Biochemist: The target is a FeoA family protein from Eubacteriales: MLILKTLTDIPVKNTATVEDLLFNGNLRERMLALGVTRGASIKVVRKGPKGNLTIYNIRGTKIALRSEESNLIIVSDN

The starting binder is an antibody Fv: VH: QVQLVQSGAEVKKPGSSVKVSCKASGGTFSNVTVSWVRQAPGQGLEWMGGILPTVGRTNYAQKFQGRVTITADESTSTAYMELSSLRSEDTAVYYCARDHLLRGLRKSDNPNDRNIWGQGTTVTVSS VL: QSALTQPASVSASPGQSITISCTGTSSDIGGDLPVSWYQQHPGKAPKLLIFDDSKRLSGVSHRFSGSKSGNTASLTISGLQAEDEADYYCSSLLGPYKRVFGTGTKVTVL

A model of the two together, with the target as the first chain:
Amino acid sequence: MLILKTLTDIPVKNTATVEDLLFNGNLRERMLALGVTRGASIKVVRKGPKGNLTIYNIRGTKIALRSEESNLIIVSDN
Amino acid sequence: QVQLVQSGAEVKKPGSSVKVSCKASGGTFSNVTVSWVRQAPGQGLEWMGGILPTVGRTNYAQKFQGRVTITADESTSTAYMELSSLRSEDTAVYYCARDHLLRGLRKSDNPNDRNIWGQGTTVTVSS
Amino acid sequence: QSALTQPASVSASPGQSITISCTGTSSDIGGDLPVSWYQQHPGKAPKLLIFDDSKRLSGVSHRFSGSKSGNTASLTISGLQAEDEADYYCSSLLGPYKRVFGTGTKVTVL
């Protein structure tokens, strides 16, 4: 059975697979353009200096997301 | 079919606490979130907080931060909301509601299971 | 109101159409966060009608439609019927276990 979480739930240095995006409109299109697409592998690299951003690696590109964004990205970690 | 069954009505004194349960019947809390929403007499819906049971992570509305605790027990498929330091203005019907995590691109369950509400629990706070 | 603003009441005759507005900010509706609509009859729990701005749940009448533009979402009920008399709430999803509700609209069928 596939166990679903949010991207925010994935610990630093761990990897997850993107399953769904809960936001719509321009924010959804921006994330898709950054490679945050169903089936993509995304790695949690580190927390940012103030802890309000987390750095992710997706398809070789580093992106910074706030928890407001990562809470709306549904992932599986197995 | 999944249903949410809540514990029965409660009458409480000011300053006490109440703990309301919400049990899933015919299903589990896998891949869902559980929210608690209250409605005072003649008033609208007020979101109090929610939990992702698989990881136990919670989020609370600022108004209730420090007074509300939301927990879940996956082995019994039951979520709980405890509200402390009760006041007369906490008199309301308290609902639990379940939402599936998947919304659009991929489905793991029946689409009709996206949102389910419990029957509500009346909590009356009076001296 | 920290939440979404709705008109307090809307009324129309059977067969007519009504539209309920739900206005938020760039931090919710205007930030591409999905809107849901709920129906609540007296003494009953709310029931989800519309999710992801405009998608109807299976079994919900096609007389209900949702839309969103800028900071405002709308629920339209066409062919108004007696059973549509209820309270209606919008909500915006800020996270899978975080949301905000609208102030609610009482629909009266004349």

How does it sit?

Structural biologist: Structures and outcomes here are computed, not measured, and reflect how a model judges each variant's interface. H: and L: mark the binder's heavy and light chains, each numbered sequentially; target residues have no prefix.

The heavy chain covers the target's N-terminal stretch. H:Asn31 hydrogen-bonds to its backbone, H:Arg57 forms a salt bridge with Asp9, and CDR-H3 lies across Leu4, Asp20 and Ile74. The light chain rests on Leu22 and surrounds Asn24 with hydrogen bonds.

Biochemist: With that as the baseline, what do H:L102W, H:R106K and L:D52Y do?

Structural biologist: In CDR-H3, H:Leu102 contacts Leu4, Asp20 and Ile74, and H:Arg106 grazes Leu2. L:Asp52 in CDR-L2 hydrogen-bonds to Asn24. Predicted binding is unchanged, so the baseline stays. The tryptophan keeps Leu4 and Asp20, the lysine has no steady partner, and the tyrosine meets Leu22 while its backbone bonds to Asn24. Hydrogen bonds gained by H:Arg103 may offset those lost by H:Arg57.

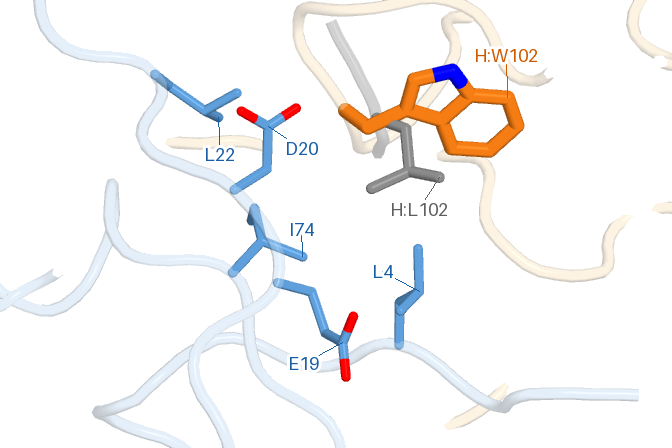
H:L102W near Leu4, Asp20 and Ile74, with the old side chain gray, the new one orange and target residues blue. Only one of the repeated predictions is pictured each time, with dashes for its possible hydrogen bonds; the text follows the consensus of the predictions, so the two can differ.

Biochemist: What about H:L52Q, H:R57Y and H:L101D?

Structural biologist: In CDR-H2, H:Leu52 brushes Thr6 and Asp9, while H:Arg57 pairs with Asp9 and hydrogen-bonds to Thr6 and Asn71. H:Leu101 lies against Leu4 and Ile74. The combination is predicted to weaken binding greatly. No reliable pose emerges, but losing a salt bridge and putting a charge on a hydrophobic patch could both hurt.

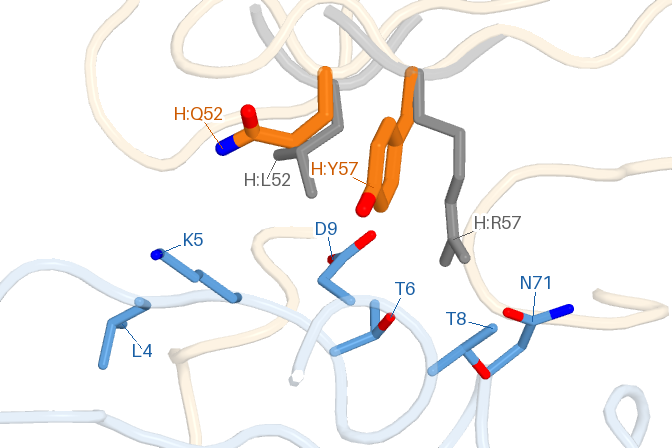
H:R57Y and H:L52Q overlaid on the baseline pose near Thr6, Asp9 and Asn71.

Biochemist: And H:R57L alone?

Structural biologist: Besides those polar bonds, the arginine rests against Thr8. Predicted binding is sharply reduced, and the binder cannot be placed with confidence. Leucine's side chain offers neither charge nor hydrogen bonds, which suggests that this polar network anchors the complex.

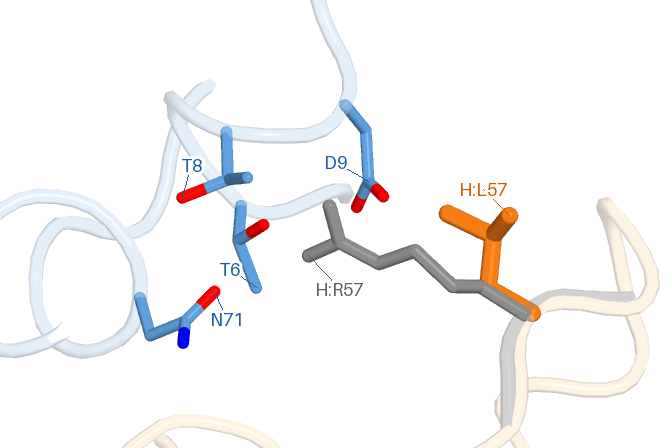
H:R57L overlaid on the baseline pose beside Thr6, Thr8, Asp9 and Asn71.

Biochemist: How do H:L102F, L:L94F and L:G95A fare?

Structural biologist: H:Leu102 sits on Leu4, Asp20 and Ile74, while both CDR-L3 residues only skim Leu72. This trial is predicted to be strongly deleterious. There is no dependable pose to show which substitution is responsible.

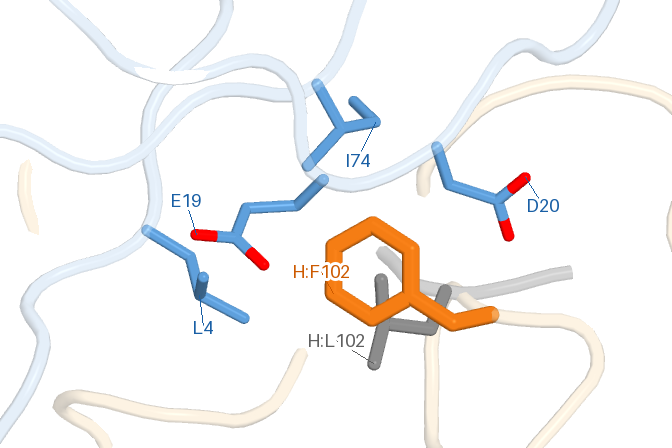
H:L102F with Leu4, Glu19, Asp20 and Ile74.

Biochemist: What does L:L94F do by itself?

Structural biologist: The leucine lies at the rim, just reaching Leu72. The substitution is predicted to be neutral and is not kept. Phenylalanine only brushes Glu68, Asn71 and Leu72, so the previous loss probably involves the other substitutions or their combination.

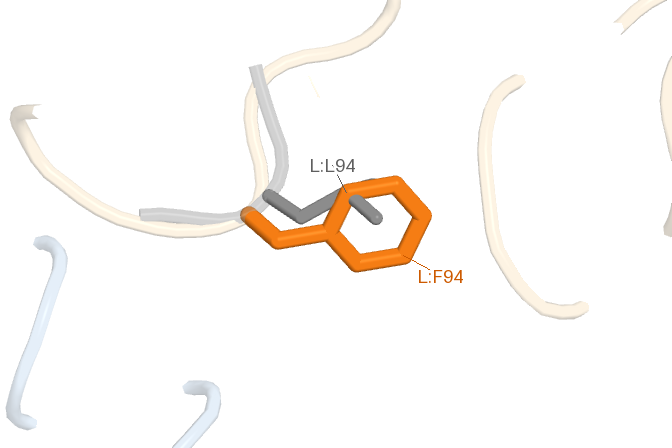
L:L94F, with no target residue close enough to be drawn.

Biochemist: What happens with H:N31F, H:L52F and H:L105R?

Structural biologist: H:Asn31 in CDR-H1 bonds to the backbone of Leu2 and Leu4. H:Leu52 grazes Thr6 and Asp9, and H:Leu105 has no steady contact. Predicted binding is greatly reduced, leaving the pose uncertain. Phenylalanine cannot reproduce asparagine's side-chain hydrogen bonds, one plausible cause among the three changes.

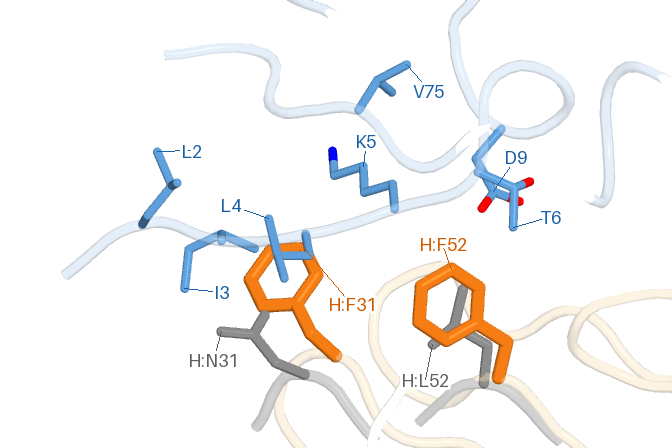
H:N31F and H:L52F overlaid on the baseline pose near Leu2, Leu4, Thr6 and Asp9.

Biochemist: And H:G104N?

Structural biologist: This CDR-H3 glycine bonds to Asp20 through its backbone. The substitution is predicted to strengthen binding and enters the baseline. The backbone of H:Asn104 bonds to both Asp20 and Arg38, so the benefit may come from how the loop sits.

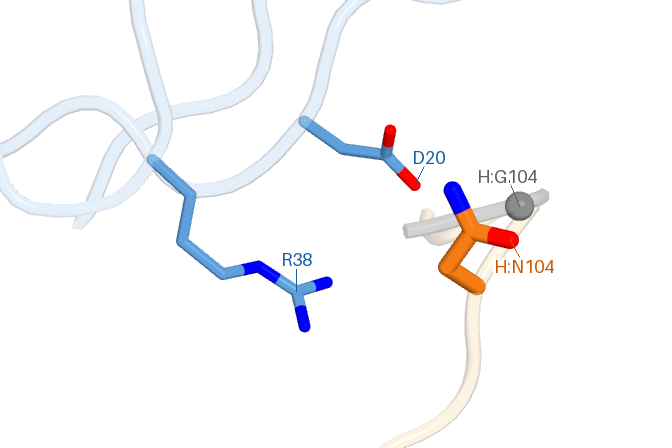
H:G104N beside Asp20 and Arg38.

Biochemist: From there, what about H:V55L, H:N104D and L:Y97K?

Structural biologist: H:Val55 in CDR-H2 contacts Lys5 and Asp9, H:Asn104 makes those backbone bonds, and L:Tyr97 in CDR-L3 grazes Asp9. The set is predicted to be highly deleterious. The pose shifts, both heavy-chain positions lose steady contact, and the lysine merely brushes Asp9. Repulsion between H:Asp104 and Asp20 could contribute, as could the longer leucine.

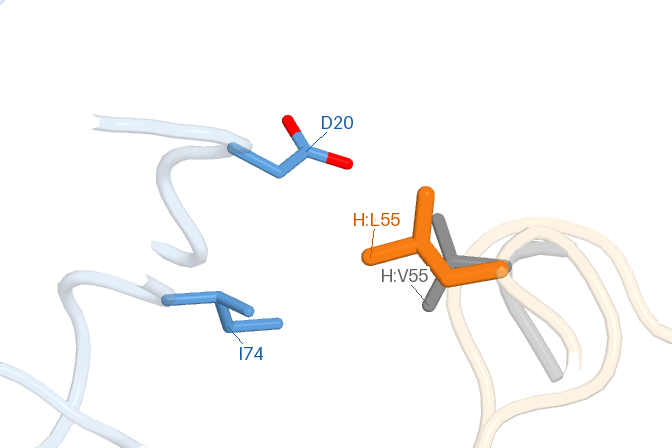
H:V55L, with the old binder overlaid on the new pose and Asp20 and Ile74 drawn.

Biochemist: What comes of H:L102F, L:P34E and L:P96T?

Structural biologist: H:Leu102 now touches Leu4, Glu19, Asp20 and Ile74. L:Pro34 in CDR-L1 meets Leu22, and L:Pro96 in CDR-L3 meets Thr6 and Asn71. These changes are predicted to weaken binding severely, with no trustworthy pose. Replacing the prolines may loosen both loops, and glutamate is a poor partner for leucine.

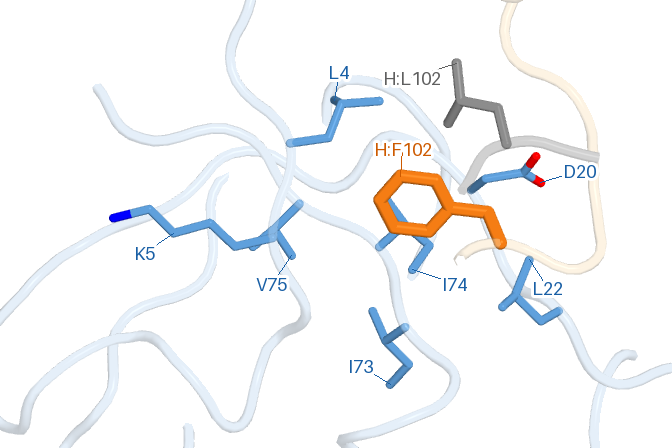
H:L102F overlaid on the baseline pose near Leu4, Asp20 and Ile74.

Biochemist: And H:L101Y?

Structural biologist: The leucine sits on the hydrophobic pair Leu4 and Ile74. Predicted binding is much reduced. Tyrosine still reaches both, but L:Pro34 loses Leu22 and L:Pro96 loses Asn71. The larger ring may fit only by disturbing the light chain's seating.

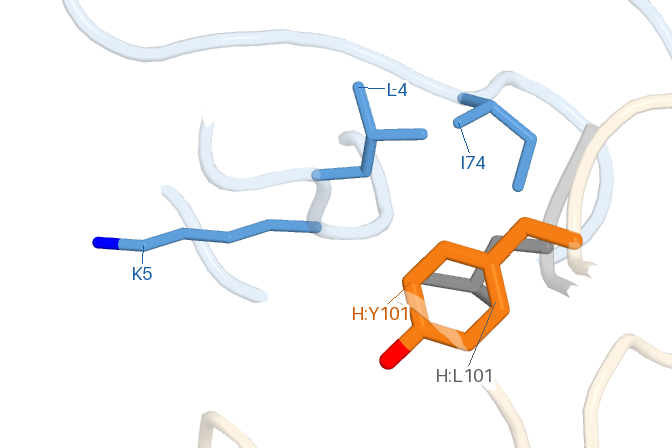
H:L101Y with Leu4, Lys5 and Ile74.

Biochemist: What do H:S30I, H:N104G and H:R106F do?

Structural biologist: H:Ser30 in CDR-H1 and H:Arg106 have no steady contacts here, while H:Asn104 bonds to Asp20 and Arg38. Predicted binding is improved, and all three carry forward. H:Ile30 gains Met1, the restored glycine only skims Asp20 and Leu22, and H:Phe106 has no steady partner. Hydrophobic contact with Met1 may help, but the contacts don't fully explain the gain.

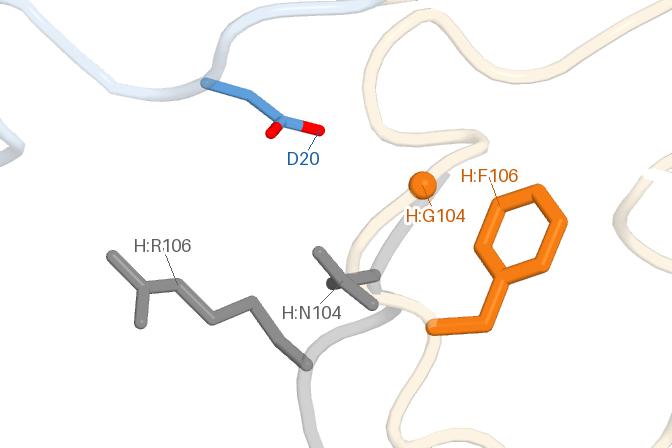
H:N104G and H:R106F near Asp20, with the old binder overlaid on the new pose.

Biochemist: How about H:L102F, H:R103F and L:D53T?

Structural biologist: H:Leu102 covers Leu4, Asp20 and Ile74, H:Arg103 lightly touches Asp20 and Leu22, and L:Asp53 in CDR-L2 hydrogen-bonds to Asn24. The trial is predicted to be strongly deleterious, and no reliable pose results. Every set containing H:L102F has fared badly, but it never appears alone, and tryptophan was tolerated in another combination, so bulk is an insufficient explanation.

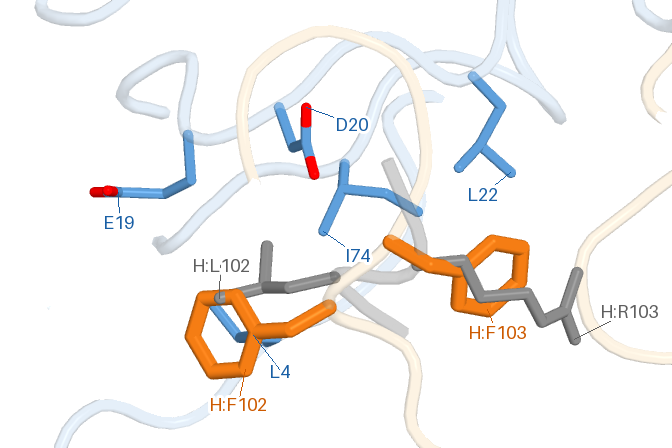
H:L102F and H:R103F with Leu4, Asp20, Leu22 and Ile74.

Biochemist: And L:D32S?

Structural biologist: This CDR-L1 aspartate lies against Asn24, Gly25 and Leu27, bonding to the backbone of Asn24, Asn26 and Leu27. Predicted binding is unchanged, as is the baseline. Serine preserves those bonds, suggesting that hydrogen bonding matters more here than charge.

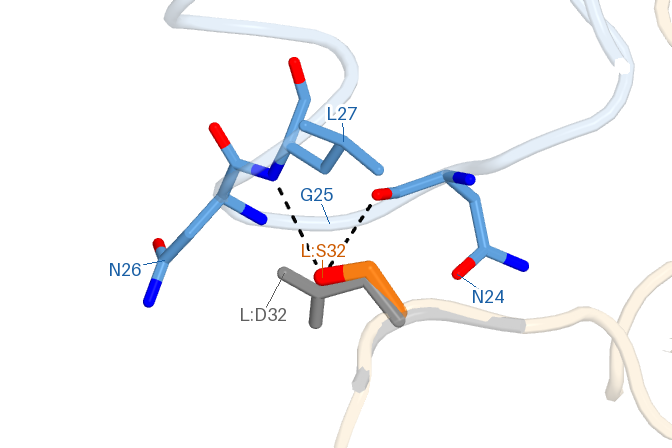
L:D32S beside Asn24, Gly25, Asn26 and Leu27.

Biochemist: What if L:D32S comes with H:L105F and L:Y97F?

Structural biologist: L:Asp32 holds that same backbone, H:Leu105 now rests on Asp20, and L:Tyr97 has no steady contact. The trio is predicted to be beneficial and becomes the baseline. H:Phe105 reaches Leu21, Arg28 and Leu32 while its backbone bonds to Asp20. The serine behaves as before, and L:Phe97 finds no steady partner. The new aromatic packing is the likeliest reason, though no variant isolates it.

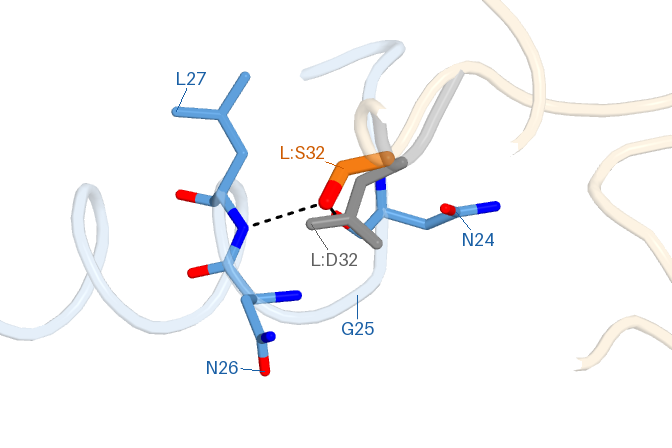
L:D32S with the target stretch from Asn24 to Leu27.

Biochemist: What about H:L101K, H:R103T and H:F106V?

Structural biologist: H:Leu101 covers Leu4 and Ile74. In this baseline, H:Arg103 contacts Leu22, H:Phe106 lies against Asp20, Thr37 and Arg38, and both bond to Asp20 through their backbones. Predicted binding is greatly reduced. The lysine has no steady contact, the threonine only grazes Leu4, and the valine just reaches Arg38. A charge at the hydrophobic patch and smaller side chains nearby probably unseat CDR-H3.

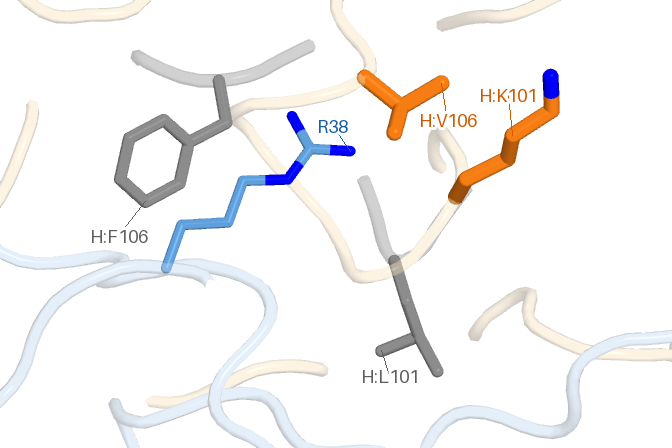
H:F106V and H:L101K, with the old binder overlaid on the new pose and Arg38 drawn.

Biochemist: Which design is best overall?

Structural biologist: The one carrying H:S30I, H:L105F, H:R106F, L:D32S and L:Y97F, with H:Gly104 restored. Its predicted binding is greatly improved over the start, and its interface is modelled with confidence.

Its sequence is: VH: QVQLVQSGAEVKKPGSSVKVSCKASGGTFINVTVSWVRQAPGQGLEWMGGILPTVGRTNYAQKFQGRVTITADESTSTAYMELSSLRSEDTAVYYCARDHLLRGFFKSDNPNDRNIWGQGTTVTVSS VL: QSALTQPASVSASPGQSITISCTGTSSDIGGSLPVSWYQQHPGKAPKLLIFDDSKRLSGVSHRFSGSKSGNTASLTISGLQAEDEADYYCSSLLGPFKRVFGTGTKVTVL

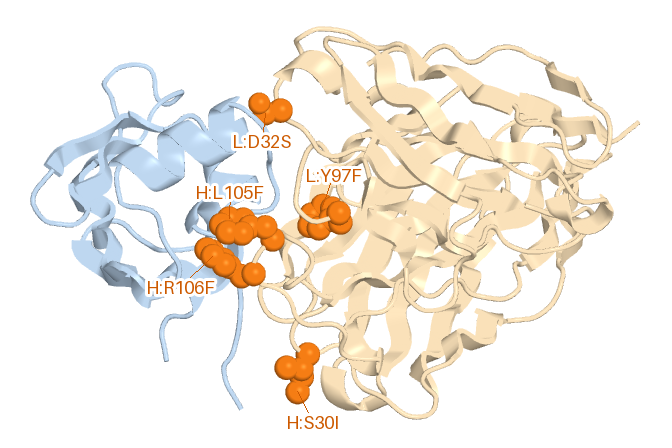
The final complex, with the target pale blue, the binder pale orange and side chains that differ from the start as orange spheres.

Biochemist: So what does this target want from a binder?

Structural biologist: The predictions favor keeping H:Arg57 for its charge and hydrogen bonds at Asp9, Thr6 and Asn71, and an aliphatic H:Leu101 on Leu4 and Ile74. Single substitutions support both. Less directly, they favor H:Leu102 alongside, a CDR-H3 backbone bonded to Asp20, aromatic rings at H:Phe105 and H:Phe106, and a hydrophobic H:Ile30 by Met1. Small polar side chains suit the exposed target backbone, namely H:Asn31 and either L:Asp32 or L:Ser32, while L:Asp52, L:Asp53 and L:Lys68 hydrogen-bond to Asn24.

They disfavor replacing H:Arg57 with leucine or H:Leu101 with tyrosine. On the weaker evidence of combined substitutions, they also discourage a charge in place of H:Leu101, an acid facing Asp20, phenylalanine in place of H:Leu102, and losing L:Pro34 and L:Pro96.